Mutating a minibinder against a RING-type domain-containing protein

The target is a RING-type domain-containing protein from Thermoprotei.

Target sequence: MSCEICGLKQAEYTCRICGRRVCSEDYDYEERVCLVCKHTLCQICRRQLSIATCKYCRRAACEDCLIQVSLHEYVCVECYRRIHGGRE

Starting binder sequence: MNEEEREEIVEIEIERYKKQILSFLEKQIRAVPHPRYAIIAIEILVEQIIRRLRRKGKLGEEVVERIETQLREFKRELIEAIIELYGENQ

Backbone model:
Amino acid sequence: MSCEICGLKQAEYTCRICGRRVCSEDYDYEERVCLVCKHTLCQICRRQLSIATCKYCRRAACEDCLIQVSLHEYVCVECYRRIHGGRE
Amino acid sequence: MNEEEREEIVEIEIERYKKQILSFLEKQIRAVPHPRYAIIAIEILVEQIIRRLRRKGKLGEEVVERIETQLREFKRELIEAIIELYGENQ
Repeated sequence: MSCEICGLKQAEYTCRICGRRVCSEDYDYEERVCLVCKHTLCQICRRQLSIATCKYCRRAACEDCLIQVSLHEYVCVECYRRIHGGRE
Repeated sequence: MNEEEREEIVEIEIERYKKQILSFLEKQIRAVPHPRYAIIAIEILVEQIIRRLRRKGKLGEEVVERIETQLREFKRELIEAIIELYGENQ
């Protein structure tokens, strides 16, 4: 079965995020994800793909790790806690 | 919920998701400037958005289905644009 990213090599691994079968060159062994998912992985929880970046720290994070503070602005839960004293 | 309210929700959510997709596509292209990776990134992002939309269950089945339909159309349009930009000019 050919790699679902490059189409050139044998698929050997399965991405835990998207389920695509990929070759060794398109797989990140530490995170167990394909390279596409690696570049978009939430930098806070590393369990889901990011949807936006934090206004303050600029890290990309998933919906569960971001708080929307305006139509187009997000603050990650870590920065939000730091700014507001960690209160809910 | 009436039809006018459903249409407004669909419009708001679609625009929000389109902005998310375009923002992450730009990041992916800067990291790996290869059309195949960009196409796969769009496919993955749309799949994950739809999966989360259905898992949450907040918007009702009809609204979710309309959002899904429009996101799949947007995906197709983006993929076609990438193929045209890189495939025909090479």

Every structure and binding change described here is a computed prediction, not a measurement.

Round 1 tries R16M. Arg16, in the binder's first helix, just grazes the target's Tyr74. Is the variant predicted to strengthen or weaken binding?

Prediction: Neither; binding stays about the same. Met16 brushes the target's Gln68 and Tyr74, probably too lightly to matter. The starting design stays.

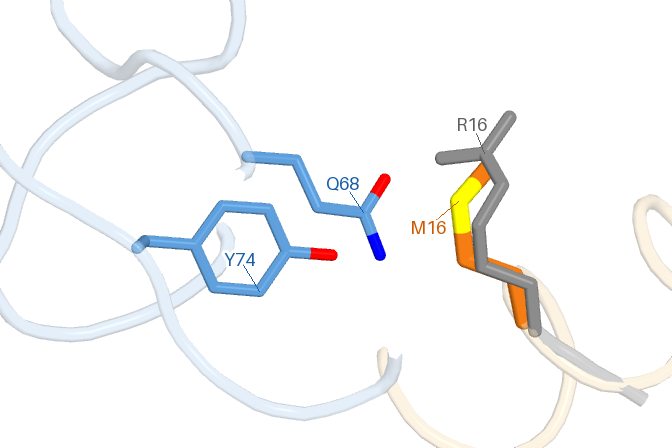
R16M near target Gln68 and Tyr74, with the old side chain gray, the new one orange and the target's residues blue. Each close-up shows one of several predicted models, with close polar atoms joined by dashes; the description keeps to bonds found in a majority of the models.

Round 2 tries K19H. The binder's Lys19, in the first helix, makes slight contact with the target's His72. Could this mutation boost binding?

Prediction: Yes, it likely does. His19 rests against target His72, and the binder's Lys56 gains a salt bridge to target Asp64. A ring may offer His72 a better packing surface than a flexible lysine. K19H is carried forward.

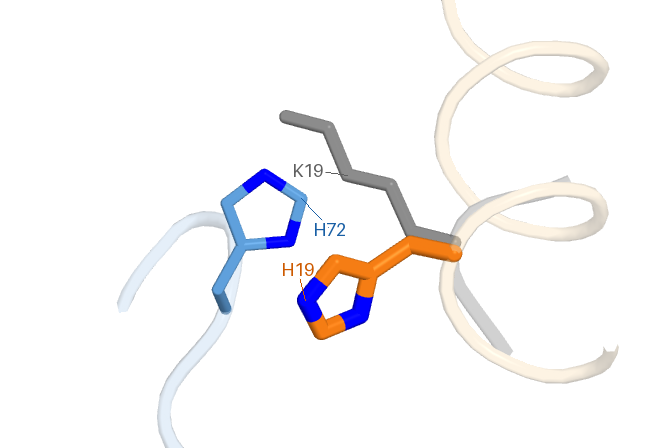
K19H beside target His72.

Round 3 tries F24L. Phe24, in the binder's first helix, lies against the target's Thr40, Ser50, Ile51 and Ala52. What outcome would you anticipate?

Prediction: An improvement. Leu24 keeps only Ser50 and Ile51, and the bridge to target Asp64 goes. However, the binder's Gln20 now hydrogen-bonds to target Tyr74, its Lys27 meets Ala60, and its Tyr37 meets Val36. The smaller hydrophobic side chain may let its neighbours settle closer. F24L joins K19H.

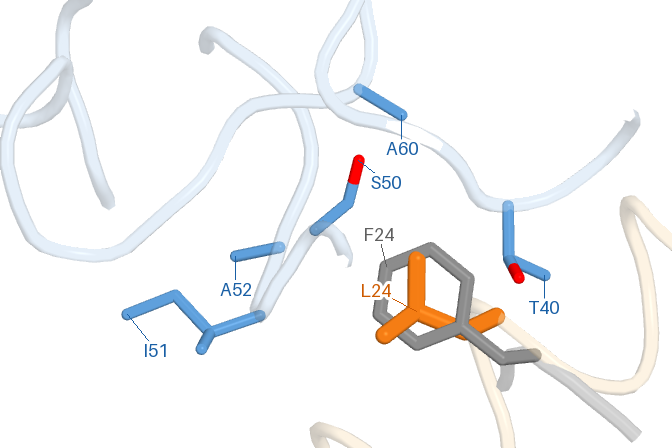
F24L with target Thr40, Ser50, Ile51, Ala52 and Ala60.

Round 4 tries A41I+K58E. The binder's Ala41, in the second helix, grazes the target's Val36, while its Lys58 sits in a loop without lasting target contact. True or false: this pair would cost the binder some binding.

Prediction: True, and the loss is large. Ile41 presses on target Val36 and Thr40, and Glu58 stays out of contact. Among other shifts, the binder's Tyr37 loses its hydrogen bond to target Asp26, and its Ala31 leaves His39. Crowding by isoleucine is plausible, but its effect cannot be separated from the charge reversal. Both mutations are dropped.

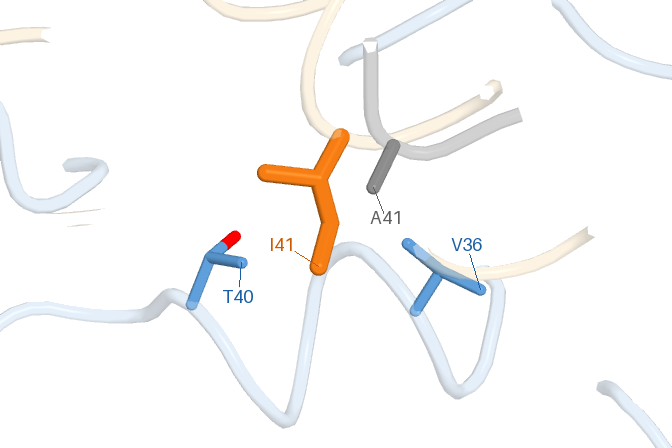
A41I beside target Val36 and Thr40.

Round 5 introduces I40V. Ile40, in the binder's second helix, nestles against the target's Ile5, Arg20 and Val36. What happens to binding?

Prediction: It stays put. Val40 reaches the same residues, so a slightly shorter branched side chain seems sufficient. The best design so far keeps Ile40.

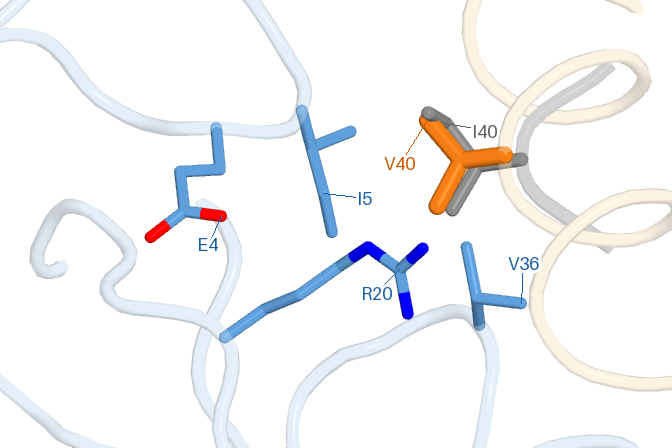
I40V among target Glu4, Ile5, Arg20 and Val36.

Round 6 tries K27F+K56P. The binder's Lys27, in the first helix, leans on target Ala60, and its Lys56, in the second, forms a salt bridge with target Glu63. Before this pair goes on an order sheet, does it hurt binding?

Prediction: No, it is essentially neutral. Phe27 covers target Thr53 and Ala60, while Pro56 has no lasting contact. Added packing may offset the lost bridge, or neither change may matter much. Neither is kept.

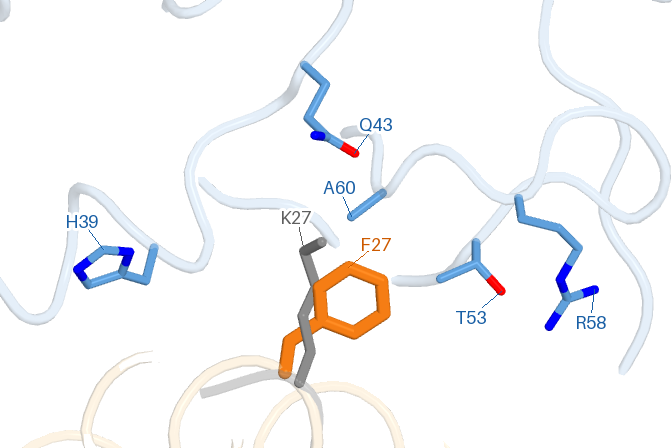
K27F with target Thr53, Ala60 and nearby residues.

Round 7 tries Y37Q. Tyr37, in the binder's second helix, sits against the target's Ile5, Asp26 and Val36 and hydrogen-bonds to Asp26. Should we expect stronger or weaker binding?

Prediction: Far weaker. The variant cannot be placed reliably on the target, so its contacts are unknown. Glutamine can hydrogen-bond, but it probably cannot replace a broad ring that covers hydrophobic surface while holding a hydroxyl toward the aspartate. Tyr37 stays.

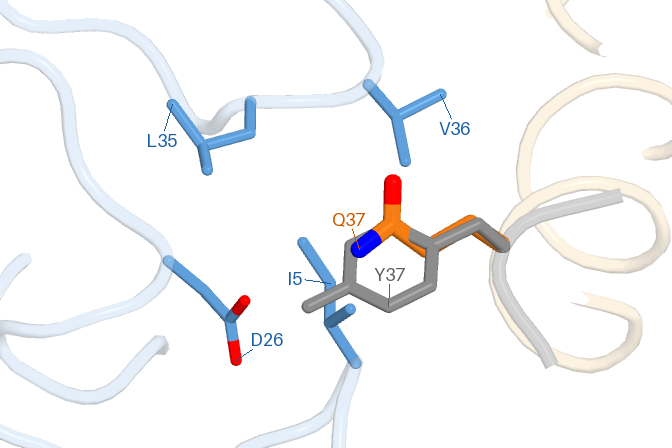
Y37Q with target Ile5, Asp26, Leu35 and Val36.

Round 8 tries S23T+K27L, both in the binder's first helix. Ser23 has no persistent target contact, and Lys27 leans on target Ala60. Could the pair boost binding?

Prediction: Yes, binding likely rises. Thr23 brushes target Thr53, and Leu27 lightly touches His39, Thr53 and Ala60. A more hydrophobic helix face may suit this surface, though such faint contacts explain little and neither mutation is tested alone. Both are carried forward with K19H and F24L.

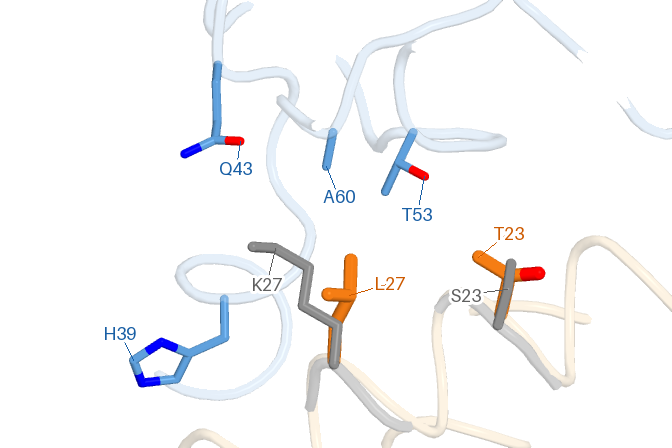
S23T+K27L near target His39, Gln43, Thr53 and Ala60.

Round 9 tries I12E. Ile12, in the binder's first helix, only skims the target's Leu71. What would you expect for binding?

Prediction: Essentially no change. Glu12 makes no lasting contact, suggesting that the touch on Leu71 contributes little. The mutation is not kept.

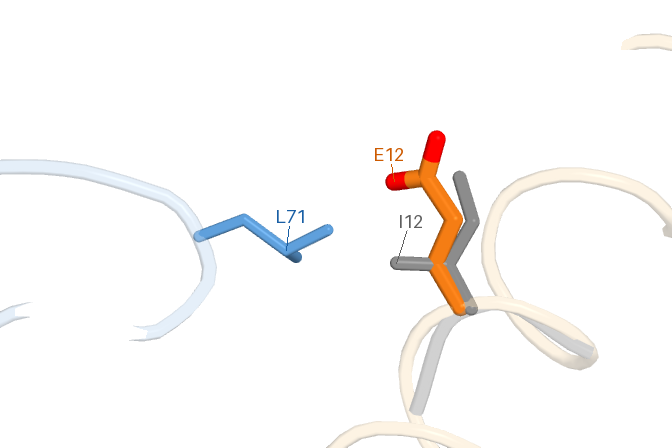
I12E near target Leu71.

Round 10 tries E43A. Glu43, in the binder's second helix, forms a salt bridge with target Arg20 in the starting design but only grazes it in the best design so far. True or false: this mutation would cost some binding.

Prediction: False; binding is retained. Ala43 also grazes Arg20. The binder's Glu47 already pairs with that arginine, which may make a second acid unnecessary. With no gain, Glu43 stays.

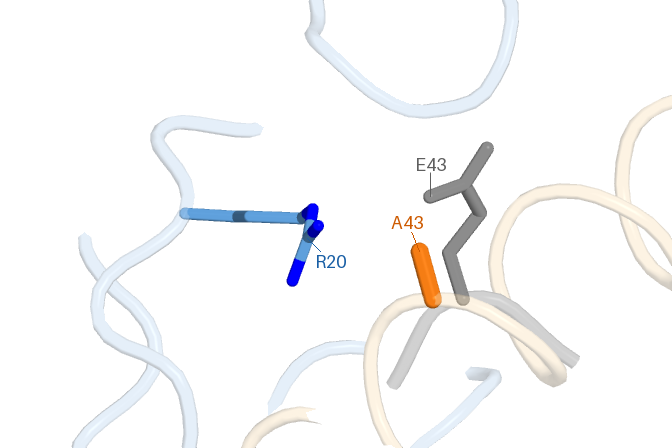
E43A near target Arg20.

Round 11 introduces A31I. Ala31, in the binder's first helix, rests on the target's His39. How does binding respond?

Prediction: It holds steady. Ile31 rests on His39 too. The binder's Gln28 trades target Val36 for packing and a hydrogen bond with His39, and its Leu24 reaches Thr40. These shifts apparently bring no net benefit, and Ala31 remains.

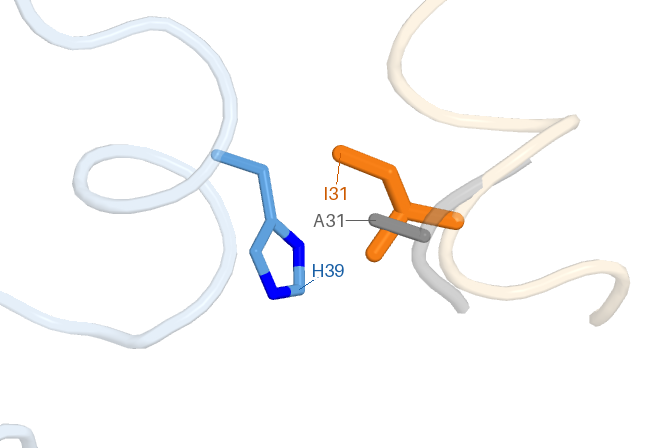
A31I beside target His39.

Round 12 tries R36Q. Arg36, in the binder's second helix, lies along the target's Ile5 and Cys6. Would ordering this variant mean giving up binding?

Prediction: No, it is about neutral. Gln36 only skims those residues, so neither arginine's reach nor its charge seems essential. The mutation is not adopted.

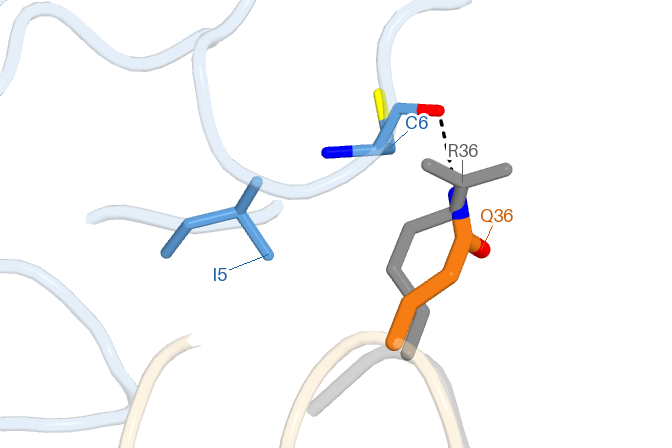
R36Q beside target Ile5 and Cys6.

Round 13 tries E15Q. Glu15, in the binder's first helix, makes glancing contact with target His72. Is binding predicted to strengthen or weaken?

Prediction: Neither. Gln15 keeps the glancing contact, and the binder's Arg36 gains a hydrogen bond to the backbone of target Cys6. Position 15 is probably too peripheral for its charge to count. Glu15 stays.

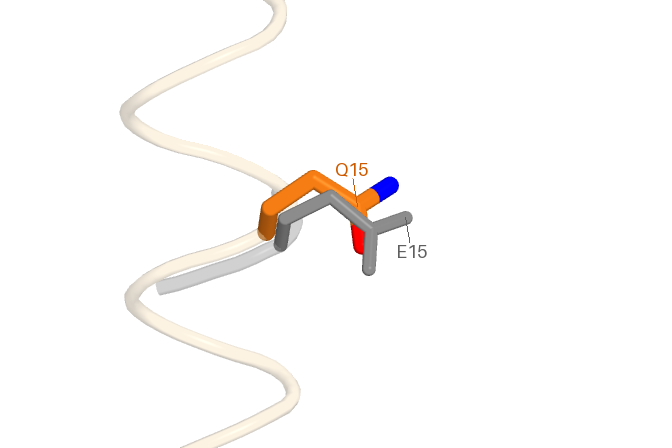
E15Q, with no target residue close enough to be drawn.

Round 14 tries A31S, again changing the binder alanine that rests on target His39. Could serine boost binding?

Prediction: No, binding likely stays level. Ser31 keeps the contact, and the hydrogen bond from binder Arg36 to the target's Cys6 backbone appears again. The site seems to accept a small polar group as readily as a hydrophobic one. The best design so far is unchanged.

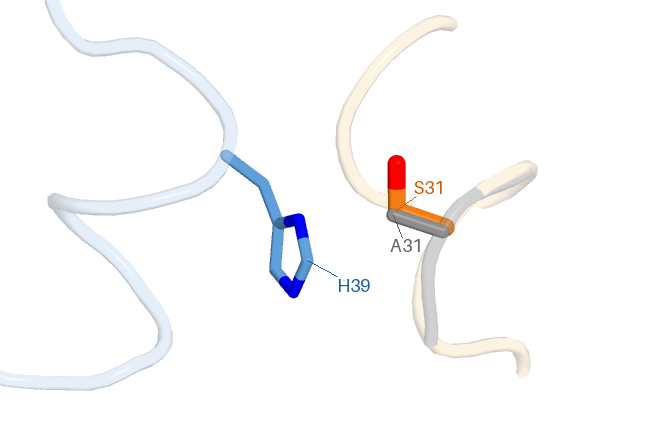
A31S beside target His39.

Round 15 tries R52L. Arg52, in the binder's second helix, forms a salt bridge with the target's Glu63. What outcome would you anticipate?

Prediction: A decline. Leu52 merely brushes target Ile51 and Glu63, and the bridge between binder Glu47 and target Arg20 also disappears. Light hydrophobic contact is probably a poor exchange for paired charges. Arg52 stays.

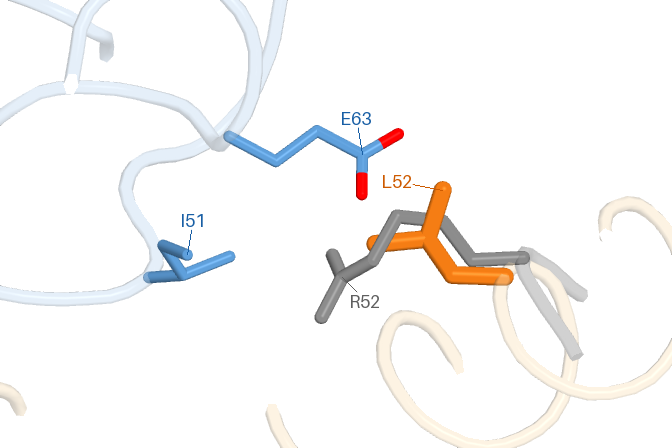
R52L near target Ile51 and Glu63.

Round 16 tries R52I, replacing the same binder arginine that pairs with target Glu63. True or false: isoleucine here would cost some binding.

Prediction: True, binding drops. Ile52 only grazes Glu63. This time the bridge from binder Glu47 survives, which points to the missing Arg52 salt bridge as the likely cause in both rounds. Arg52 is kept again.

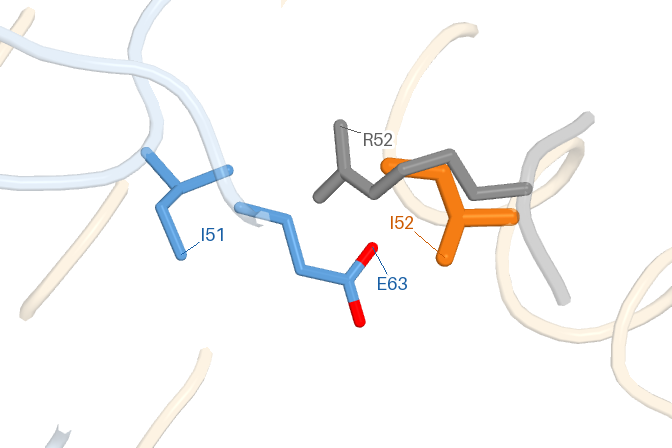
R52I near target Ile51 and Glu63.

Round 17 introduces A31L at the binder alanine facing target His39. What happens to binding?

Prediction: It stays about the same. Leu31 lies against His39, and the binder's Gln28 moves from target Val36 to His39, as it does with isoleucine. Alanine seems to supply all the contact this spot rewards, so it stays.

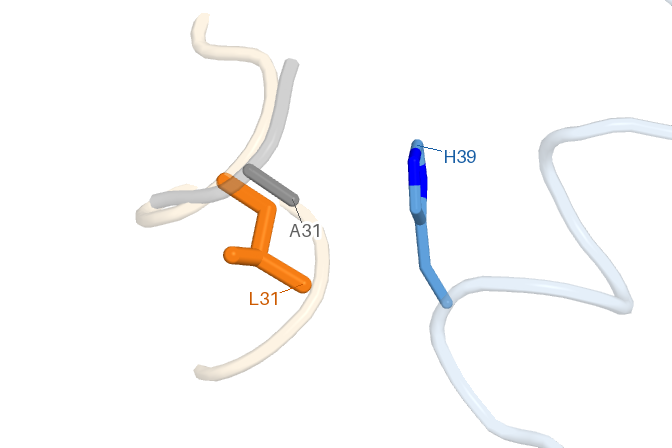
A31L beside target His39.

The best design overall is the one from round 8, carrying K19H+S23T+F24L+K27L. Its interface is modelled with confidence, and its predicted binding is far better than the starting design's.

Final binder sequence: MNEEEREEIVEIEIERYKHQILTLLELQIRAVPHPRYAIIAIEILVEQIIRRLRRKGKLGEEVVERIETQLREFKRELIEAIIELYGENQ

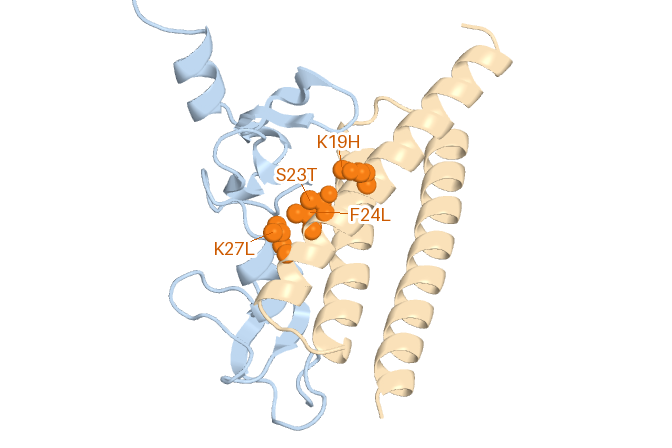
The final complex, with the target pale blue, the binder pale orange and the side chains that differ from the start shown as orange spheres.

The predictions favor a binder whose second helix covers the target's hydrophobic patch around Ile5 and Val36. On the binder, that means Tyr37, with its ring on the patch and its hydroxyl toward target Asp26, and a branched hydrophobic residue at position 40, either isoleucine or valine. They also favor a long, positively charged side chain at binder position 52, opposite target Glu63. The binder's Ile44 sits against target Cys18, Arg20, Val36 and Cys37, and its Glu47 pairs with Arg20, though neither is tested by mutation.

Along the binder's first helix, the predictions favor histidine at 19 against target His72, leucine over phenylalanine at 24 against target Ser50 and Ile51, and Thr23 together with Leu27 near target Thr53. Binder positions 12, 15, 16, 31, 36 and 43 tolerate the substitutions tried without a predicted gain. The changes to avoid are glutamine in place of Tyr37, leucine or isoleucine in place of Arg52, and the combination A41I+K58E.